# Substitutions in an antibody Fv against a bacterial YlxR domain-containing protein

Target, a bacterial YlxR domain-containing protein: MAQKLHQPIRMCVVCRERFAQVGLLRLQCRNGKLEPYGKEGRSFYMCRSCIEHKKTPGQLSRQCKSGATVELMNRLKEIIVNDG

Starting Fv: VH: QVQLLESGGKLVKPGGSLRLSCAASGFTFTLYGMIWIRQAPGKGLEWISYISASGKKKIYADSLMGRFTISRDNAKNSLYLQMNSLRTEDTAVYYCARVFSYQMVDGDYVHTVDHWGQGTLVTVSS VL: DIVMTQSPLSLPVTPGEPASISCRSSQSLLHSDGKTSLEWYLQKPGQSPQLLIYLASVRASGVPDRFSGSGSGTDFTLKISRVEAEDAGVYYCMQTRQLPFTFGGGTKVEIK

Folding the sequences together gives this model.
Amino acid sequence: MAQKLHQPIRMCVVCRERFAQVGLLRLQCRNGKLEPYGKEGRSFYMCRSCIEHKKTPGQLSRQCKSGATVELMNRLKEIIVNDG
Amino acid sequence: QVQLLESGGKLVKPGGSLRLSCAASGFTFTLYGMIWIRQAPGKGLEWISYISASGKKKIYADSLMGRFTISRDNAKNSLYLQMNSLRTEDTAVYYCARVFSYQMVDGDYVHTVDHWGQGTLVTVSS
Amino acid sequence: DIVMTQSPLSLPVTPGEPASISCRSSQSLLHSDGKTSLEWYLQKPGQSPQLLIYLASVRASGVPDRFSGSGSGTDFTLKISRVEAEDAGVYYCMQTRQLPFTFGGGTKVEIK
Repeated sequence: MAQKLHQPIRMCVVCRERFAQVGLLRLQCRNGKLEPYGKEGRSFYMCRSCIEHKKTPGQLSRQCKSGATVELMNRLKEIIVNDG
Repeated sequence: QVQLLESGGKLVKPGGSLRLSCAASGFTFTLYGMIWIRQAPGKGLEWISYISASGKKKIYADSLMGRFTISRDNAKNSLYLQMNSLRTEDTAVYYCARVFSYQMVDGDYVHTVDHWGQGTLVTVSS
Repeated sequence: DIVMTQSPLSLPVTPGEPASISCRSSQSLLHSDGKTSLEWYLQKPGQSPQLLIYLASVRASGVPDRFSGSGSGTDFTLKISRVEAEDAGVYYCMQTRQLPFTFGGGTKVEIK
């Protein structure tokens, strides 16, 4: 009898493939603005390769309920670029 | 395909200077931080320096004592390490590597180093 | 600086048998979102290091599933379920929790 493994699996909202949760970016939207996930509220997941995917701006717009796709993509780049 | 290729390693005398290059291809260079790591012959790995994606943030190992300068040219997809006042203990294979970063809600970053170059050998000897 | 300590220093293994390598950090590598900034590398003879595991437990692309990483906080383990001849080399752990990034001293895996 195989031992049960605790590896939460989640779907990337962009490519819709399944990955281990720990290997995914976990994000949220608050007031139409993209943020890293905090402690509460709905979150969604994106794999690292989809940061440059052509469908990503549209998916962020859907997740954040915002048509400001340029601002959403700029915010995503701020989350992954360590200039601070 | 992500590729990192170091060059410029050679034999130099103590007190000399040398500039290493790392050519990047197969990814959007401006989205990634970069690091230099070295490995002395028969020894382990030692982190040397970090540069952020834009080049604004640079961090150095204390052991370098200000002798090395990291830089990048994002238009040329290239990373550099300028090494001055070289010592025999700087003899090593020098690797470049790319850093993927992700900001948390508290403002800190999660970093992963996911690709390394092939290395270039620097020998500092009389 | 976070000090990384690996054990054992040398690990002779019979082909087909499991192997286990331990890594300990002087400070927690855990982030507030639950991610753990610990990587495992293999450096085969004459080659550059190659990434096996990142974030303590996520296999890098192309890495066989016989490699697995576990642990959180300060104690970490890399396991190879069935060692193959191509797995010979020096294994390093590295923390990416904070700069400066620091490495364990390495574990040399030898195939008997």

The site combines nonpolar residues (Val22, Leu25, Ile51, Ile79, Ile80), the charged helical residues Arg48 and Glu52, and a C-terminal loop containing Val81, Asn82 and Asp83. Binder residues carry H: or L: for the heavy or light chain, target residues have no prefix, and numbering is sequential along each chain. All structures and effects on binding are computed by a prediction model, not measured.

1. H:Tyr50 to Ile, H:Thr112 to Leu and L:Tyr54 to Arg together score below the starting design. The heavy-chain substitutions remove hydroxyls that hydrogen-bond to Asn82 and Arg48 respectively, L:Arg54 finds no stable partner, and the Fv shifts on the target. Their individual effects cannot be separated.

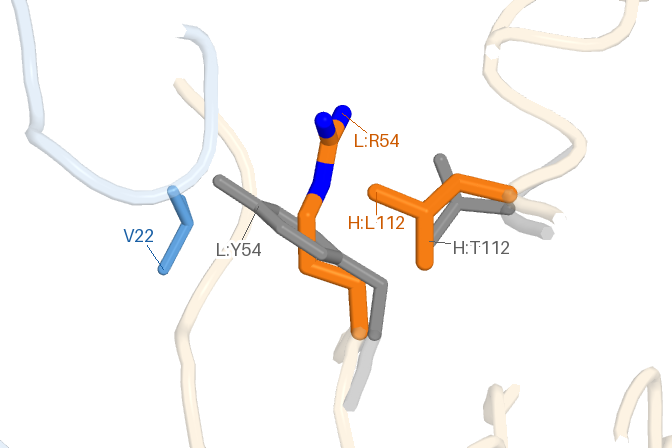
L:Tyr54 to Arg and H:Thr112 to Leu with Val22, the old binder overlaid on the new pose (old side chains gray, new orange, target blue). In every panel, a dashed line is a polar contact in that particular model; only those that persist from model to model count as bonds in the text.

2. With H:Leu31 to Glu, H:Phe100 to Tyr and H:Ser101 to Arg, predicted affinity falls sharply. In the running best, H:Leu31 lies against Glu52, and H:Phe100 sits among Leu25, Arg48, Ile51 and Ile80. Added polarity may suit neither place, but the mutant cannot be placed reliably, so its contacts are unknown.

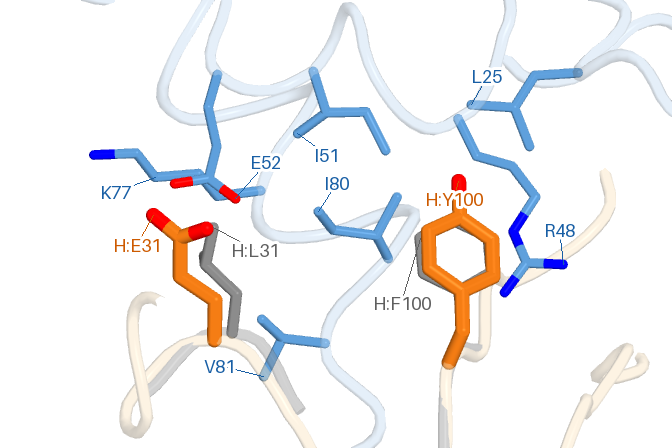
H:Leu31 to Glu and H:Phe100 to Tyr, overlaid on the earlier pose, with Leu25, Arg48, Glu52 and Ile80.

3. H:Tyr102 to Phe, in CDR-H3, scores above the starting design and becomes the running best. The ring gives up a hydrogen bond to the Arg26 backbone, keeps Leu25 and Ile79, and adds Leu27. This aliphatic patch appears to prefer a wholly nonpolar ring.

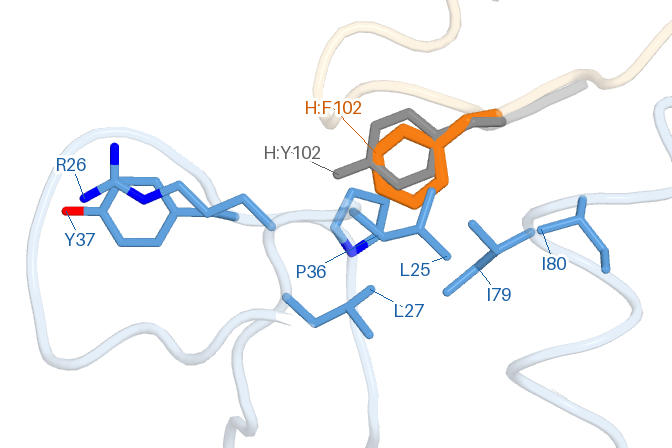
H:Tyr102 to Phe with Leu25, Arg26, Leu27 and Ile79.

4. Combining H:Leu31 to Glu, H:Ala53 to Gly and H:Tyr109 to His gives lower predicted affinity. H:Glu31 forms a salt bridge with Lys77 but also approaches the like-charged Glu52. H:Gly53 lacks the methyl that rested on Val81, while H:His109 still meets Asn82. Repulsion, lost packing or both may be responsible.

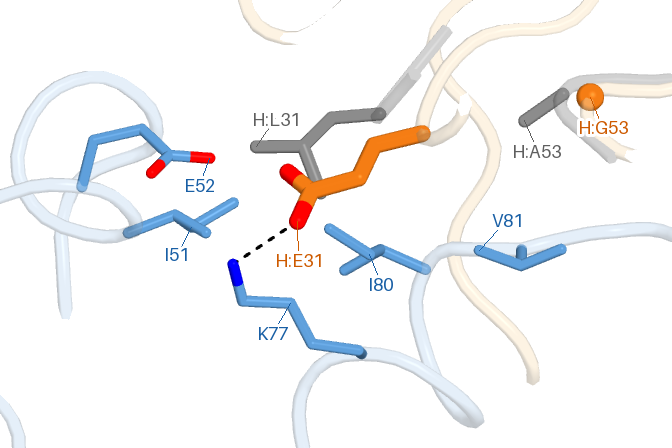
H:Leu31 to Glu and H:Ala53 to Gly with Glu52, Lys77 and Val81.

5. The mutant carrying H:Ser54 to Gly, H:Phe100 to Tyr and H:Thr112 to Pro scores far below the running best. No dependable binding geometry emerges. The substitutions at H:54 and H:112 remove hydroxyls that bonded to Asp83 and Arg48. H:Tyr100 is shared with mutant 2, which makes it suspect without isolating it.

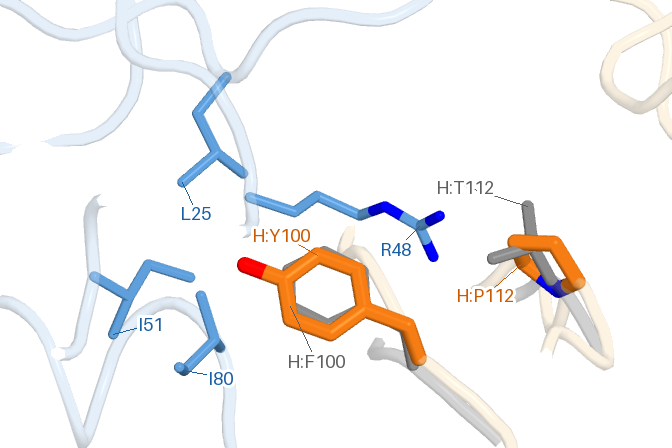
H:Phe100 to Tyr and H:Thr112 to Pro with Leu25, Arg48, Ile51 and Ile80.

6. On changing H:Tyr109 to Trp in CDR-H3, predicted affinity rises, and the substitution is kept. The tyrosine rests against Asn82, whereas the larger indole spans Ile79, Ile80, Val81 and Asn82. That coverage apparently outweighs the loss of H:Gln103 packing against Ile79 and of a hydrogen bond from L:Lys35 to the Leu24 backbone.

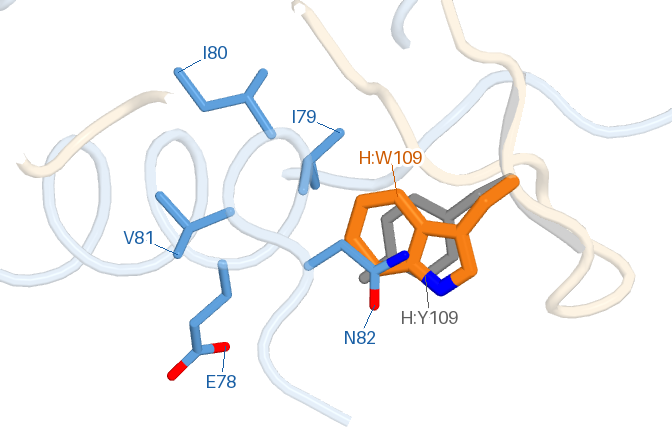
H:Tyr109 to Trp with Ile79, Ile80, Val81 and Asn82.

7. H:Val105 to Ser, also in CDR-H3, leaves predicted affinity about unchanged and is not kept. Packing against the loop residues Tyr37 and Gly38 gives way to a hydrogen bond with the Tyr37 backbone, seemingly an even trade.

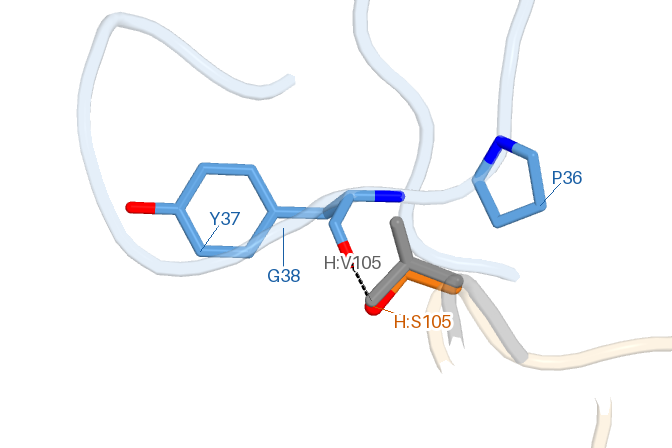
H:Val105 to Ser with Pro36, Tyr37 and Gly38.

8. With H:Thr30 to Ile, H:Asp114 to Arg and L:Ser57 to Phe, predicted affinity is much lower. H:Ile30 and L:Phe57 only graze the target, like the residues they replace. H:Arg114, however, presses a positive charge against Arg48. Repulsion is a plausible cause, although the charge reversal is not tested alone.

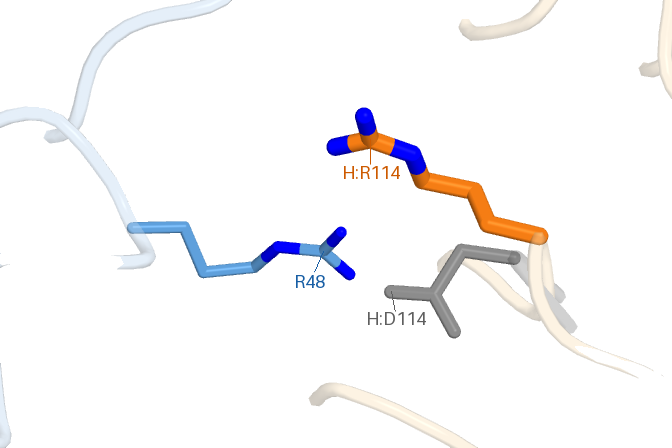
H:Asp114 to Arg with Arg48.

9. H:Phe100 to Trp, in CDR-H3, scores far below the running best. The indole retains Leu25, Arg48 and Ile51, but both it and H:Leu31 lose contact with Ile80. The pocket seems to fit a phenyl ring closely, consistent with the mutants bearing tyrosine here.

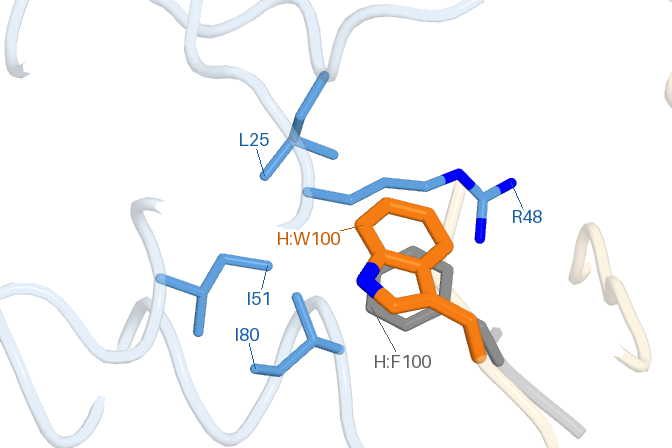
H:Phe100 to Trp with Leu25, Arg48, Ile51 and Ile80.

10. H:Ser54 to Arg, H:Ser101 to Asp and H:Gln103 to Arg together score above the running best, and all are carried forward. In CDR-H2, H:Arg54 trades a side-chain hydrogen bond to Asp83 for packing, while H:Ala53 and H:Lys56 also engage that residue. In CDR-H3, H:Asp101 settles against Asn82. H:Arg103 keeps its backbone pairing with Ile79, packs against it and bonds to the Glu78 backbone. Positive charge may complement this acidic stretch, but no single substitution can be credited.

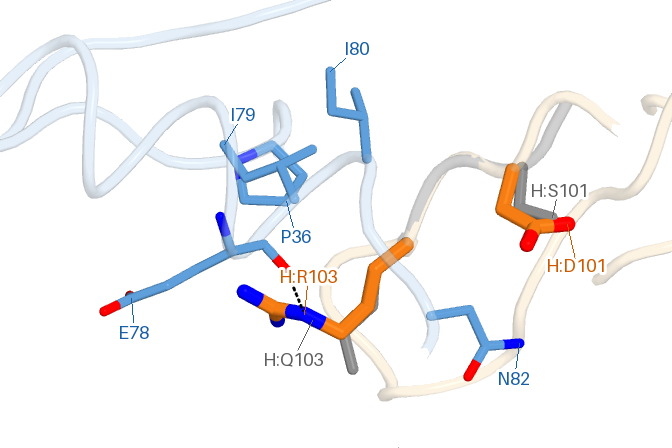
H:Gln103 to Arg and H:Ser101 to Asp with Glu78, Ile79 and Asn82.

11. H:Asp101 to Gly scores about level with the running best, which stands. Glycine loses the packing against Asn82, and H:Arg103 loses its bond to Glu78, while H:His111 gains a hydrogen bond to Asn82. The aspartate side chain appears dispensable.

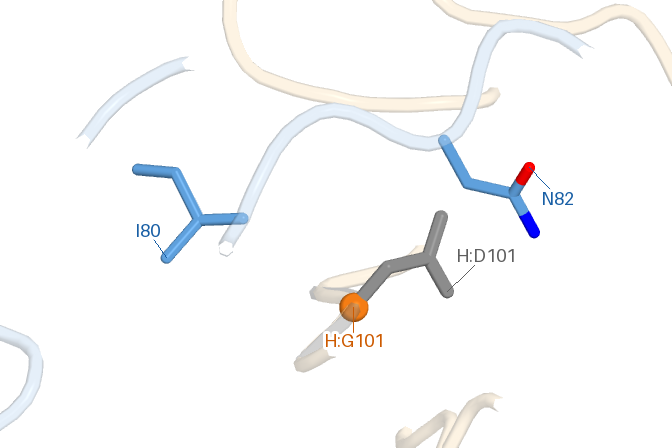
H:Asp101 to Gly with Ile80 and Asn82.

12. For H:Arg54 to Tyr, predicted affinity falls. Tyrosine preserves the backbone hydrogen bond and packing with Asp83 and even adds Val81, so the contacts do not explain the result. Losing a positive charge beside Asp83 is one possible reason.

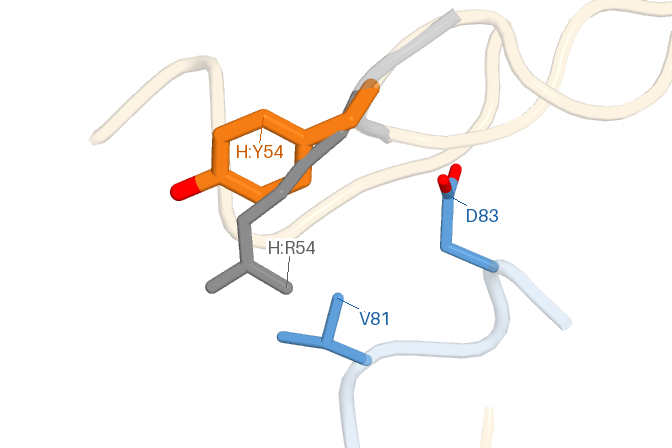
H:Arg54 to Tyr with Val81 and Asp83.

13. Changing H:Phe102 to Gln makes predicted affinity fall steeply. Glutamine keeps Leu25 but loses Leu27 and Ile79. As with tyrosine at this position, a polar group seems a poorer match for the aliphatic patch, and glutamine also lacks the ring's broad surface.

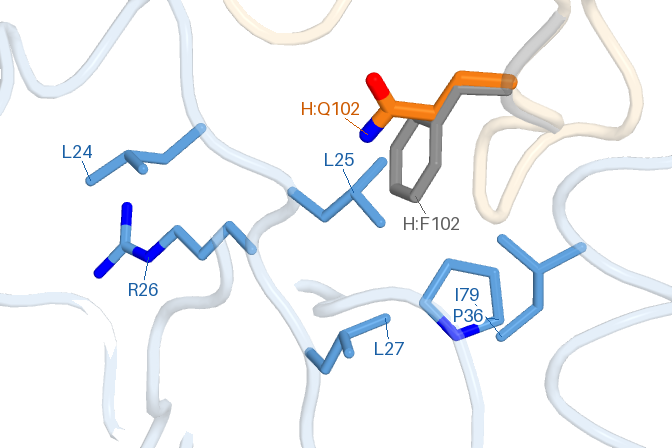
H:Phe102 to Gln with Leu25, Leu27 and Ile79.

14. With H:Asp101 to Thr, predicted affinity is essentially the same, and aspartate stays. Threonine still lies against Asn82 and adds a hydrogen bond to the Ile80 backbone. The bond from H:Arg103 to Glu78 again disappears without evident cost.

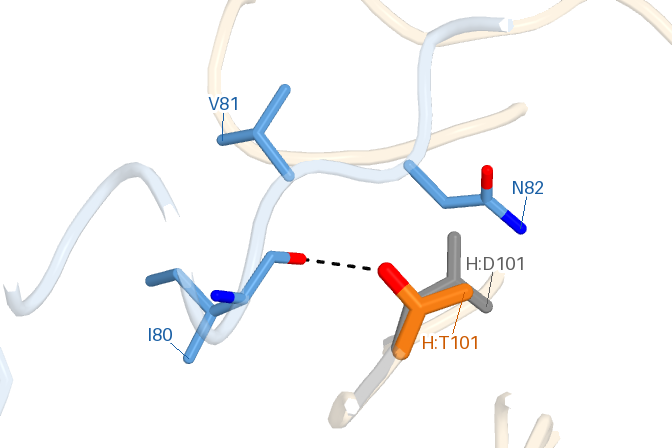
H:Asp101 to Thr with Ile80, Val81 and Asn82.

15. L:Leu55 to Arg, in CDR-L2, scores on a par with the running best and is not adopted. A glancing contact with Val22 becomes closer packing. Elsewhere, Arg48 exchanges its contacts with H:Thr112 for a salt bridge to H:Asp114, and L:Lys35 loses its bond to the Val22 backbone. Gains and losses appear to cancel.

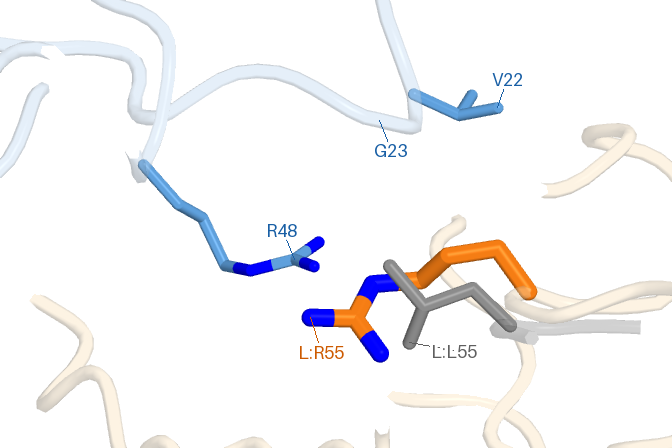
L:Leu55 to Arg with Val22, Gly23 and Arg48.

16. The framework substitution L:Tyr54 to His gives a far lower predicted affinity. Tyrosine lies against Arg48, which the smaller imidazole hardly reaches. Aromatic rings pack well against arginine, and losing that support probably accounts for the drop.

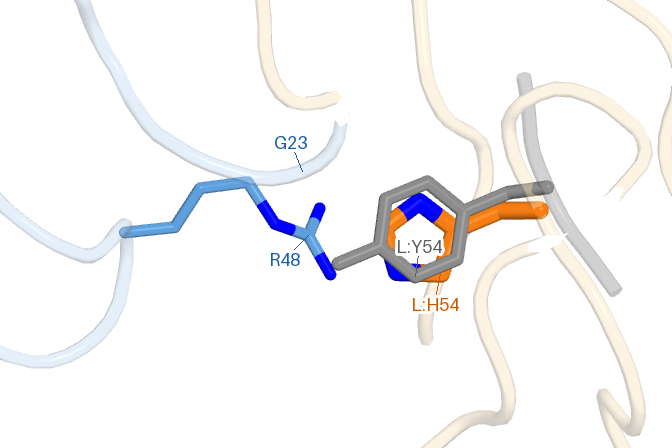
L:Tyr54 to His with Gly23 and Arg48.

17. H:Leu31 to Phe, H:Lys56 to Pro and L:Ser57 to Gly together leave predicted affinity about where it is, and none is kept. In CDR-H1, H:Phe31 extends beyond Glu52 to Ile51, Lys77 and Ile80. H:Pro56 still meets Asp83, and L:Gly57 retains a hydrogen bond to Gln7 through its backbone. The added packing brings no net benefit in this combination.

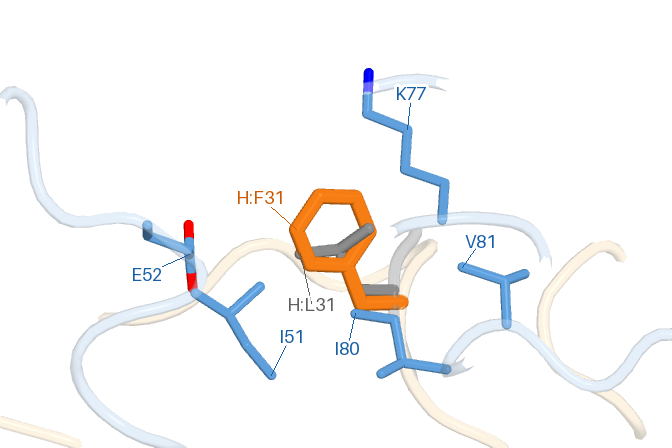
H:Leu31 to Phe with Ile51, Glu52, Lys77 and Ile80.

18. H:Arg103 to Phe scores far below the running best. Backbone pairing and packing with Ile79 persist, but the bond to Glu78 is lost, as is that from H:Ala53 to Asp83. Mutants 11 and 14 shed the Glu78 bond without penalty, so the likelier cause is replacing a flexible, positive side chain with a rigid, nonpolar one near an acidic stretch.

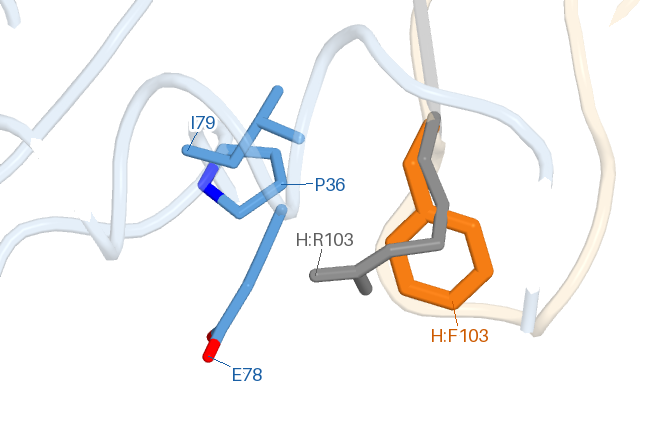
H:Arg103 to Phe with Pro36, Glu78 and Ile79.

The best design overall is mutant 10, whose predicted affinity is far higher than that of the starting Fv. It carries H:Ser54 to Arg, H:Ser101 to Asp, H:Tyr102 to Phe, H:Gln103 to Arg and H:Tyr109 to Trp.

Final Fv: VH: QVQLLESGGKLVKPGGSLRLSCAASGFTFTLYGMIWIRQAPGKGLEWISYISARGKKKIYADSLMGRFTISRDNAKNSLYLQMNSLRTEDTAVYYCARVFDFRMVDGDWVHTVDHWGQGTLVTVSS VL: DIVMTQSPLSLPVTPGEPASISCRSSQSLLHSDGKTSLEWYLQKPGQSPQLLIYLASVRASGVPDRFSGSGSGTDFTLKISRVEAEDAGVYYCMQTRQLPFTFGGGTKVEIK

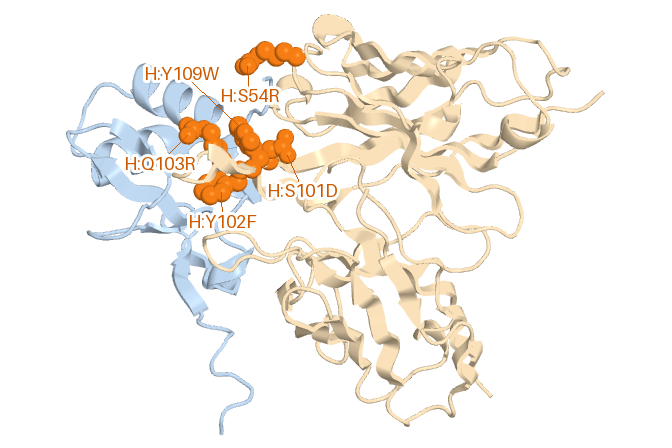
The final complex, with the target pale blue, the binder pale orange and side chains that differ from the start as orange spheres.

For this target, the predictions favor a CDR-H3 with aromatic rings matched to each surface: phenylalanine at H:100 among Leu25, Arg48, Ile51 and Ile80, phenylalanine at H:102 against Leu25, Leu27 and Ile79, and tryptophan at H:109 along Ile79 to Asn82. They also favor arginine at H:54 and H:103, facing Asp83 and Glu78, and tyrosine at L:54 against Arg48. Positions H:101, H:105 and L:55 tolerate the alternatives tried.

The predictions disfavor a larger ring at H:100, polar groups at H:102, aromatic replacements for either arginine, and histidine at L:54. On the weaker evidence of combined substitutions, they also argue against placing like charges beside Arg48 or Glu52. Extra contacts alone do not reliably raise predicted affinity; the size, polarity and charge of each side chain appear to matter more.